Mutating a nanobody against an FMN reductase

Target, an FMN reductase from Bacteroidota: MEHTISIIYGSVRTDRQGIKAVKYLEQKLQERNIKVNFIDPLEYQLPLLDKMYKEFKPGTAPESMEKISKMLSESDGFLIVTGEYNHSLPPALKNMLDHFQREYYFKPSAIASYSAGSFGGVRAAVHLRVVVGELGMPAISSMLPFPVIGELFDDRLNPKNERIELSTNRFIDELLWYVQAFTNQRNKGVPY

Starting nanobody (VHH): QVQLVESGGALVQPGGSLRLSCAASGFTLRNAYLRWYRQAPGKEREWVAGMDTDTDSTSYEDSVKGRFTISRDDARNTVYLQMNSLKPEDTAVYYCNVASSGYYWGQGTQVTVSS

Computed backbone of the complex, before any changes:
């Protein structure tokens, strides 16, 4: 069965190091015949939150919000790639996530993180687990850190650390197991 | 299996009225954005009307305001588009769309306004 997953990225910085991790993960999902929507905050520049998508009269939201809502609604699950700003998630990521809600309901999420240093963004990933729980897209058990992101990938997006490849495959296989399970249950109906 | 099925499209004379229905099966119309779109021959699909199932807020494209009304019947799990004072330029295939935790389209129903 072919599924759709949105990769949600959280950096608008000019020298955003996590883009290589995003492209790597996109490739790994596509190898498994997954349709991938890439939700890039640089491309879909949302204002600082004033109104959530659901607070607009239907059909009157800004075009970027209409496009993002469509991509999220079509997705069977989410893969969120976060950097770590001051031990927490980047402001652009929090702002993007906070614009939507219904679109996340009854779908699993998985959290990948990155850092320039050795911690791999895991503190931000832990904070994000609380956020996605509130938004209705519970995180899977596995987290996927990409430490020392500036040195991690070669020019062809292959990780220089074999352990990253193994961890990534396990992480994606776990996500897809939950994607299938939640899709099966959503097809039978949802409680609200 | 989740489905949206439109019905009610017909040939009508200018000034006439028509009510389109969109029956949902496999899910309920809750926590959703209900929408009608239309596509005339050789044109891009355009948004016509929308409704939020939680607030019952509605909104309409300018050319149909005052003539078209979107509504729903929760007991029948159905969305409606009441179209009054029909004009030749309303001729199109009309599509029902529901967005929520899923994103669904119907197959469309043809409305033709001609003398």
């Amino acid at each position: 069965m072919e599924h759709t997953i949105s990769i949600i990225y959280g950096s608008v910085r000019t020298d955003r190091q996590g883009i290589k991790a995003v492209k790597y993960l996109e490739q790994k999902l596509q190898e498994r015949n997954i349709k991938v929507n890439f939700i890039d905050p640089l491309e879909y520049q949302l204002p600082l939150l004033d109104k959530m998508y659901k607070e607009f009269k239907p059909g009157t939201a800004p075009e970027s919000m209409e496009k993002i809502s469509k991509m999220l609604s079509e997705s069977d699950g989410f893969l969120i790639v976060t950097g770590e700003y001051n031990h927490s998630l980047p402001p652009a990521l929090k702002n993007m996530l906070d614009h939507f809600q219904r679109e996340y309901y009854f779908k699993p999420s998985a959290i990948a993180s990155y850092s320039a240093g050795s911690f791999g963004g895991v503190r931000a990933a832990v904070h994000l687990r609380v956020v996605v729980g509130e938004l209705g897209m519970p995180a899977i058990s596995s987290m996927l850190p990409f430490p020392v992101i500036g040195e991690l990938f070669d020019d062809r997006l292959n990780p220089k650390n074999e352990r990253i490849e193994l961890s990534t495959n396990r992480f994606i296989d776990e996500l897809l197991w939950y994607v299938q399970a939640f899709t099966n249950q959503r097809n039978k109906g949802v409680p609200y | 299996q989740v489905q949206l099925v439109e019905s009610g499209g017909a040939l009508v004379q200018p000034g006439g009225s028509l009510r389109l229905s969109c029956a949902a099966s496999g899910f309920t119309l809750r926590n959703a954005y209900l929408r009608w779109y239309r596509q005339a021959p050789g044109k891009e699909r355009e948004w016509v009307a929308g409704m939020d199932t939680d607030t019952d807020s509605t909104s309409y494209e300018d050319s149909v305001k005052g003539r078209f009304t979107i509504s729903r019947d929760d007991a029948r799990n159905t969305v409606y588009l009441q179209m009054n004072s029909l004009k030749p330029e309303d001729t199109a295939v009309y599509y029902c769309n529901v967005a929520s935790s899923g994103y669904y389209w119907g197959q469309g129903t043809q409305v033709t306004v001609s003398s």

The site spans target helices and loops, with many charged side chains. The binder's CDR1 and CDR2 face target Y53, K54, the K57–G59 loop and R102, while CDR3 lies near target K70, S73, E74, Y105 and K107. Numbering runs sequentially along each chain, without an antibody scheme.

Nothing here is measured in a lab: both the structures and the verdicts come from a computer model. Each step mutates the reference, meaning the best binder so far.

Step 1. What follows from R30→E and S100→L, where R30 grazes target P191 and S100 makes a backbone hydrogen bond with target S73?

Prediction: Binding is far less likely, and the model finds no reliable pose. Charge reversal or leucine's bulk could be responsible. The starting design remains the reference.

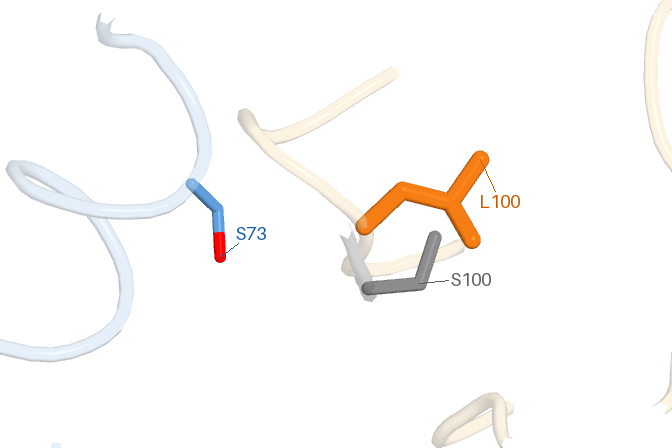
S100→L near target S73, overlaid on the earlier pose, with the old side chain gray, the new one orange and target residues blue. Throughout, dashed lines are the polar contacts of just the one model drawn; the text counts only contacts that most of the models share.

Step 2. Binder Y33 rests against target Y53, K54 and R102 and hydrogen-bonds to the K54 backbone, while binder S57 brushes target K57 and P58. How do Y33→L and S57→R fare?

Prediction: The model rates this variant much less likely to bind and cannot place it confidently, so it is dropped. Leucine lacks tyrosine's ring and hydroxyl, and arginine may repel target K57.

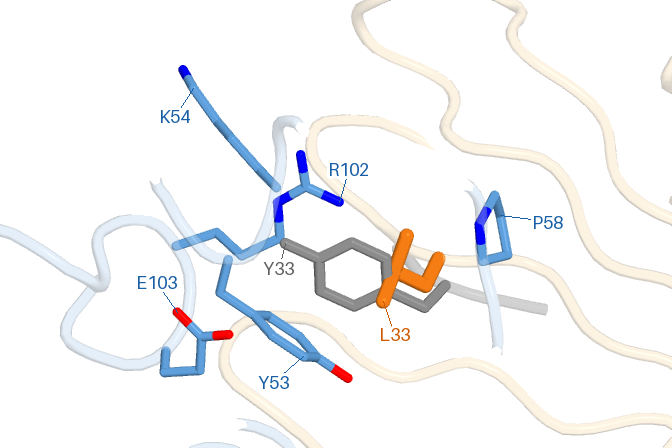
Y33→L beside target Y53, K54 and R102.

Step 3. What about D54→E and Y103→M, given that D54 forms a salt bridge with target R102 and Y103 lies against target K70, S73 and E74?

Prediction: This design is less likely to bind, and the reference stands. Its pose is uncertain, but keeping the acid's charge or the tyrosine's hydrophobicity may not compensate for a change of shape.

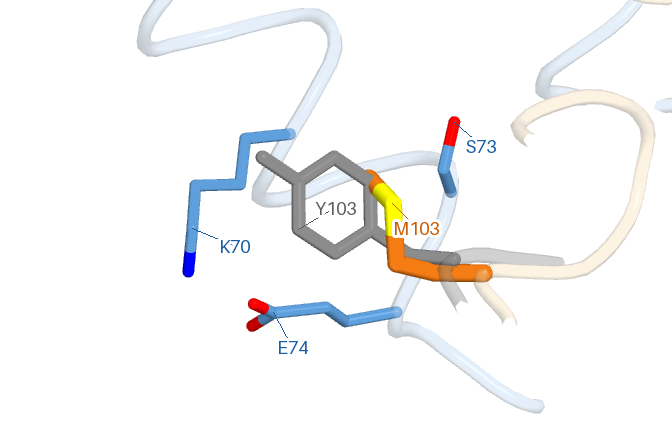
Y103→M beside target K70, S73 and E74.

Step 4. Binder A32 only skims target R102, as binder G50 does target P58. What do A32→E and G50→L do?

Prediction: The modelled chance of binding falls sharply, with no dependable pose, and neither mutation is kept. A lightly touching glycine may still lack room for a side chain, though the added acid could also matter.

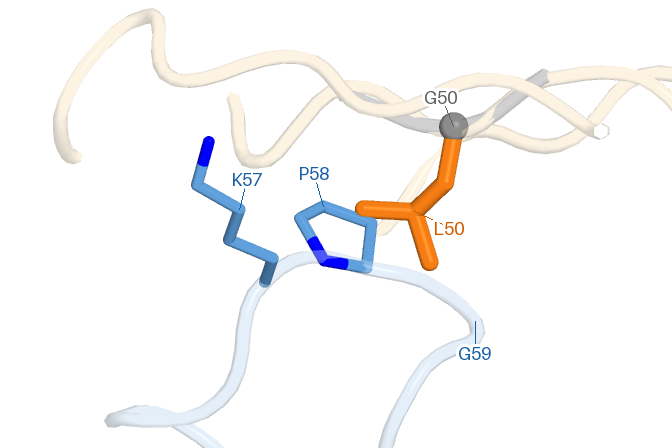
G50→L overlaid on the earlier pose, near target K57, P58 and G59.

Step 5. Binder N31 leans on target R102, and Y33 on target Y53, K54 and R102. What happens with N31→W and Y33→L?

Prediction: The pair is far less likely to bind and is discarded. No trustworthy pose emerges. Y33→L recurs from step 2, which casts suspicion on it without isolating it.

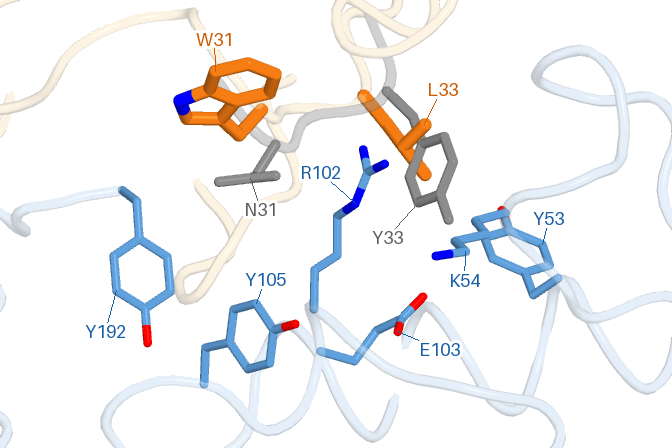
Y33→L and N31→W among target Y53, K54, R102 and Y192.

Step 6. How does the binder respond to S100→Y and Y103→K, at residues that respectively bond to target S73 and cover target K70, S73 and E74?

Prediction: By the model, it becomes much less likely to bind, so the reference holds. The pose is unresolved. Tyrosine may crowd position 100, and lysine may make a poor substitute for a flat ring beside target K70.

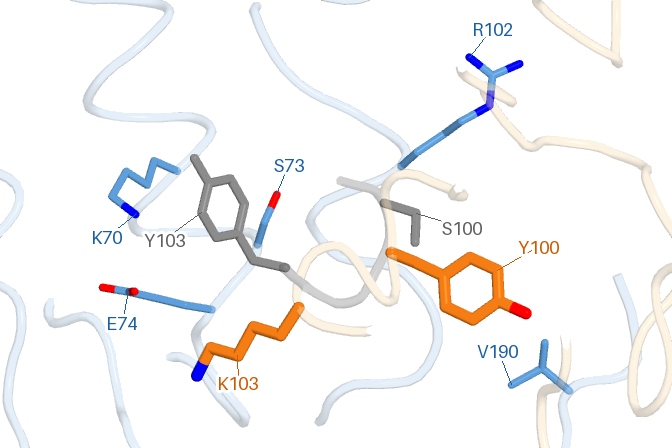
Y103→K and S100→Y near target K70, S73, E74 and R102.

Step 7. What comes of G50→F, at the light contact with target P58, together with Y103→P, which removes the ring lying on target K70, S73 and E74?

Prediction: Binding is far less likely, with no settled pose, and both are set aside. Phenylalanine may not fit, while proline could distort the CDR3 backbone.

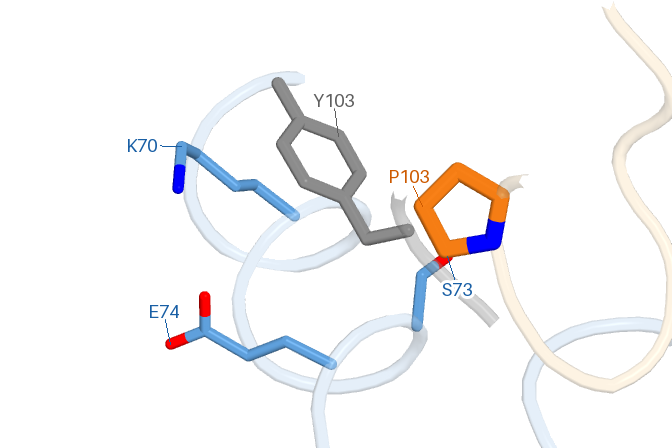
Y103→P beside target K70, S73 and E74.

Step 8. Binder S59 sits against target K57 and P58 and hydrogen-bonds to the backbone of P58, a residue that binder G50 just reaches. What is the effect of G50→L and S59→R?

Prediction: The variant is much less likely to bind and is not retained. The model cannot position it reliably. Two larger side chains may crowd this target loop, one bringing positive charge near its lysine.

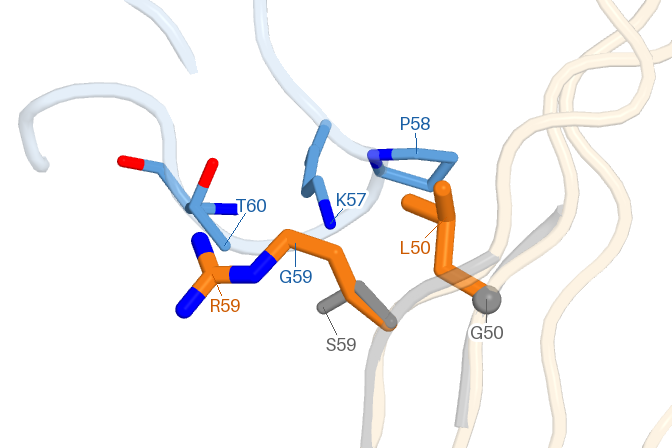
S59→R and G50→L overlaid on the earlier pose, near target K57, P58, G59 and T60.

Step 9. Binder D52 and D54 each form a salt bridge with target R102. Where do D52→N and D54→T lead?

Prediction: They lead to a design far less likely to bind, leaving the reference unchanged. Although no pose is reliable, neutral side chains cannot form those salt bridges, which probably explains the drop.

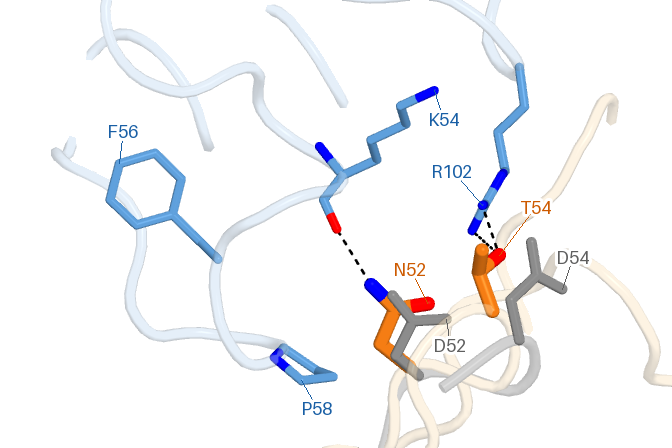
D52→N and D54→T with target K54, F56, P58 and R102.

Step 10. What if Y33→E replaces the ring against target Y53, K54 and R102, while S101→G trims a residue that contacts target Y105 and has a backbone hydrogen bond with target K107?

Prediction: Binding becomes much less likely, the placement is uncertain, and the pair is rejected. Lost aromatic packing or a looser CDR3 could be the cause.

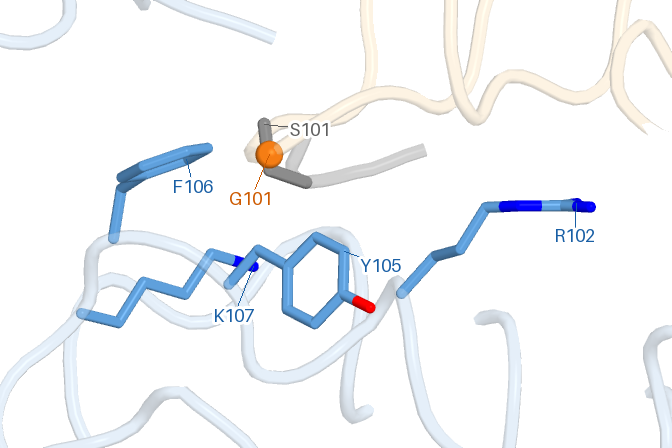
S101→G near target R102, Y105, F106 and K107.

Step 11. Binder A32 grazes target R102, and S59 contacts target K57 and P58, hydrogen-bonding to the latter's backbone. How do A32→G and S59→G fare?

Prediction: This design is far more likely to bind, by the model, and becomes the reference. Binder G32 still grazes target R102, binder G59 only brushes target P58, and binder S101 loses its packing against target Y105. These contacts do not explain the gain. Glycine may let the binder settle differently, but neither mutation can be credited alone.

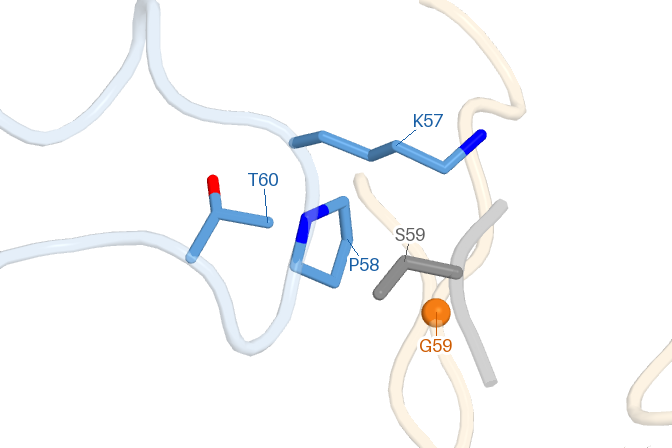
S59→G beside target K57, P58 and T60.

Step 12. What follows from R35→Y and G50→F, where R35 hydrogen-bonds to target Y53 and G50 skims target P58?

Prediction: The likelihood of binding drops steeply, so the step 11 design stays. No convincing pose is found. The hydrogen bond may be lost, and bulk at position 50 is again suspect.

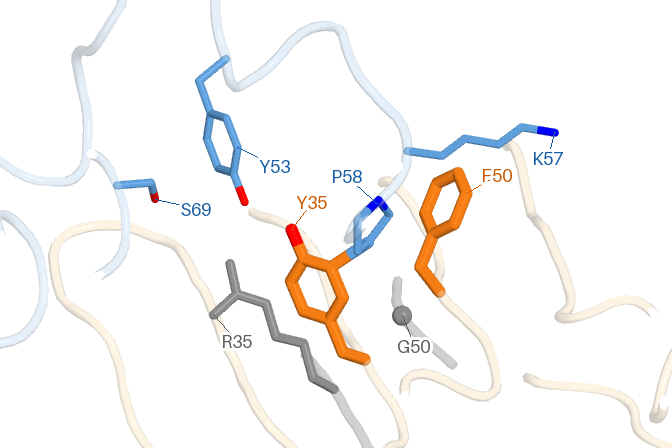
R35→Y and G50→F near target Y53, K57, P58 and S69.

Step 13. Binder G32 lightly touches target R102, and S101 now rests on target V190. What do G32→W and S101→A do?

Prediction: They make binding more likely, and both join the reference. A101 lies against target Y105 and F106, pairs backbone to backbone with target R102, and makes a backbone hydrogen bond with target R186. W32 merely grazes target R102 and V190. Binder V2 gains a backbone hydrogen bond with target N187, and binder S100 bonds to target S73 and packs against target R102, where binder N31 loses its packing. Alanine may help seat CDR3 more closely, though tryptophan's share is unknown.

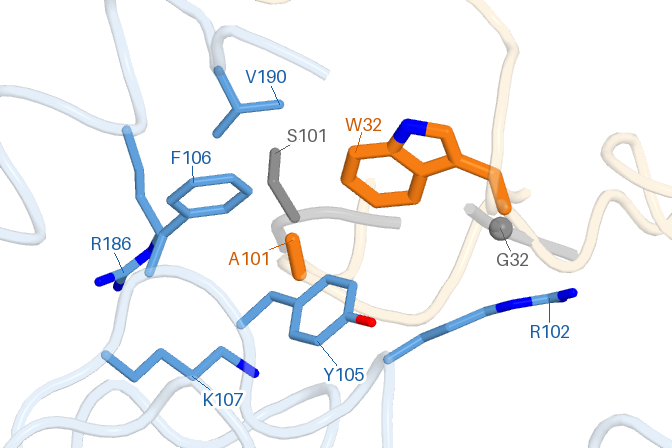
S101→A and G32→W among target R102, Y105, F106, R186 and V190.

Step 14. Binder N31 now brushes target R102 and Y192, while Y33 still lies on target Y53, K54 and R102. What happens with N31→L and Y33→D?

Prediction: The model finds binding much less likely, and neither is kept. L31 packs against target Y192, and D33 forms a salt bridge with target R102 but sits near the like-charged target E103. Binder S100 loses its hold on target S73, R102 and K107. Repulsion and the missing ring plausibly outweigh the new contacts.

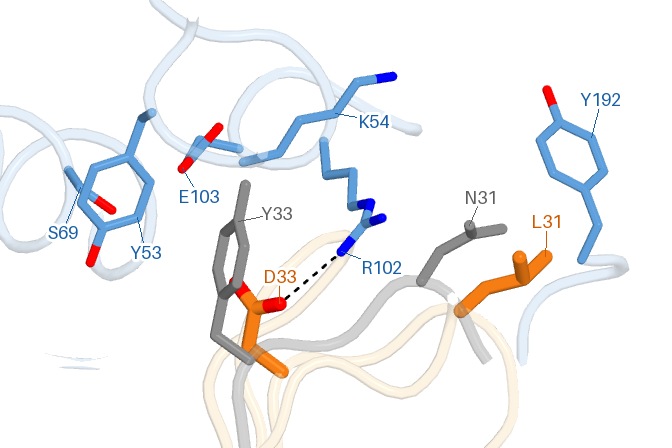
Y33→D and N31→L with target Y53, K54, R102, E103 and Y192.

Step 15. What about D54→Q, at a salt bridge with target R102, alongside G102→A, where the binder just reaches target S73 and K107?

Prediction: This variant is less likely to bind, so the reference stands. Q54 hydrogen-bonds to target R102 and packs against it, while binder A102 keeps the same faint contacts. A neutral hydrogen bond probably falls short of the charge pair.

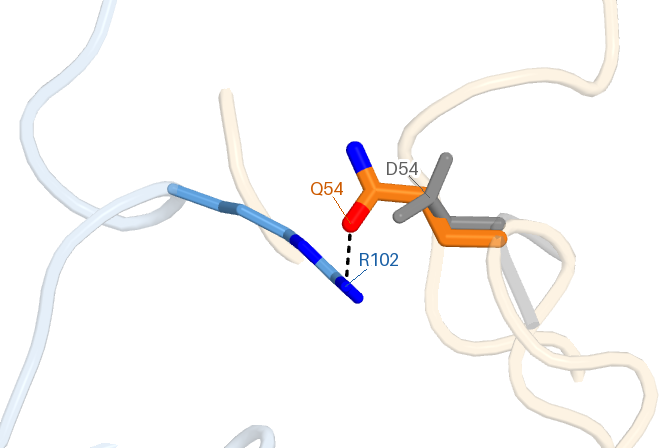
D54→Q beside target R102.

Step 16. Binder S100 leans on target R102 and has backbone hydrogen bonds with target S73 and K107, both of which binder G102 grazes. What is the effect of S100→T and G102→F?

Prediction: Binding is far less likely, and the pair is dropped. T100 retains target R102 and K107 but loses the bond to target S73, F102 only skims target S73 and R186, and binder V2 loses its bond and packing with target N187. Extra bulk may shift CDR3.

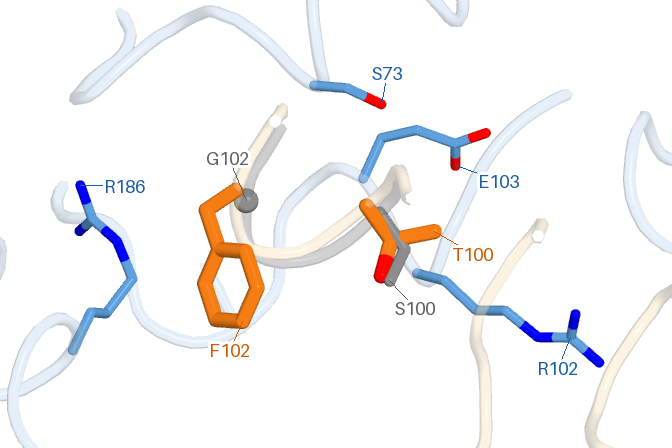
S100→T and G102→F near target S73, R102, E103 and R186.

The best design comes from step 13 and is predicted to be far more likely to bind than the start. It carries A32→W, S59→G and S101→A: QVQLVESGGALVQPGGSLRLSCAASGFTLRNWYLRWYRQAPGKEREWVAGMDTDTDSTGYEDSVKGRFTISRDDARNTVYLQMNSLKPEDTAVYYCNVASAGYYWGQGTQVTVSS

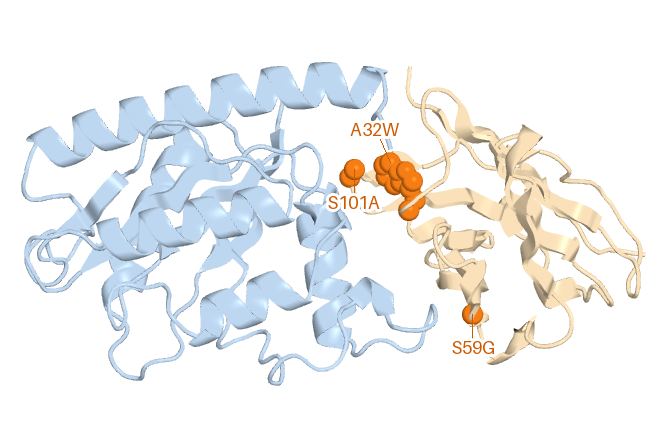
The final complex, with the target pale blue, the binder pale orange and side chains that differ from the start as orange spheres.

The predictions favor a binder that surrounds target R102, with aspartates at binder positions 52 and 54 and a tyrosine at 33 that also covers target Y53 and K54. Binder R35 bonds to target Y53, W47 lies on target P58 and G59, and the Y103 ring covers target K70, S73 and E74. Small residues suit binder positions 100 to 102, where S100 and A101 make backbone hydrogen bonds, supported by another from V2. Glycine is favored at binder positions 50 and 59, whereas 32 accommodates glycine or tryptophan.

The model disfavors designs that neutralize the aspartates, replace either interface tyrosine, or add bulk beside target P58 or at binder positions 100 and 102. Because the mutations all come in pairs, each single-position preference remains an inference.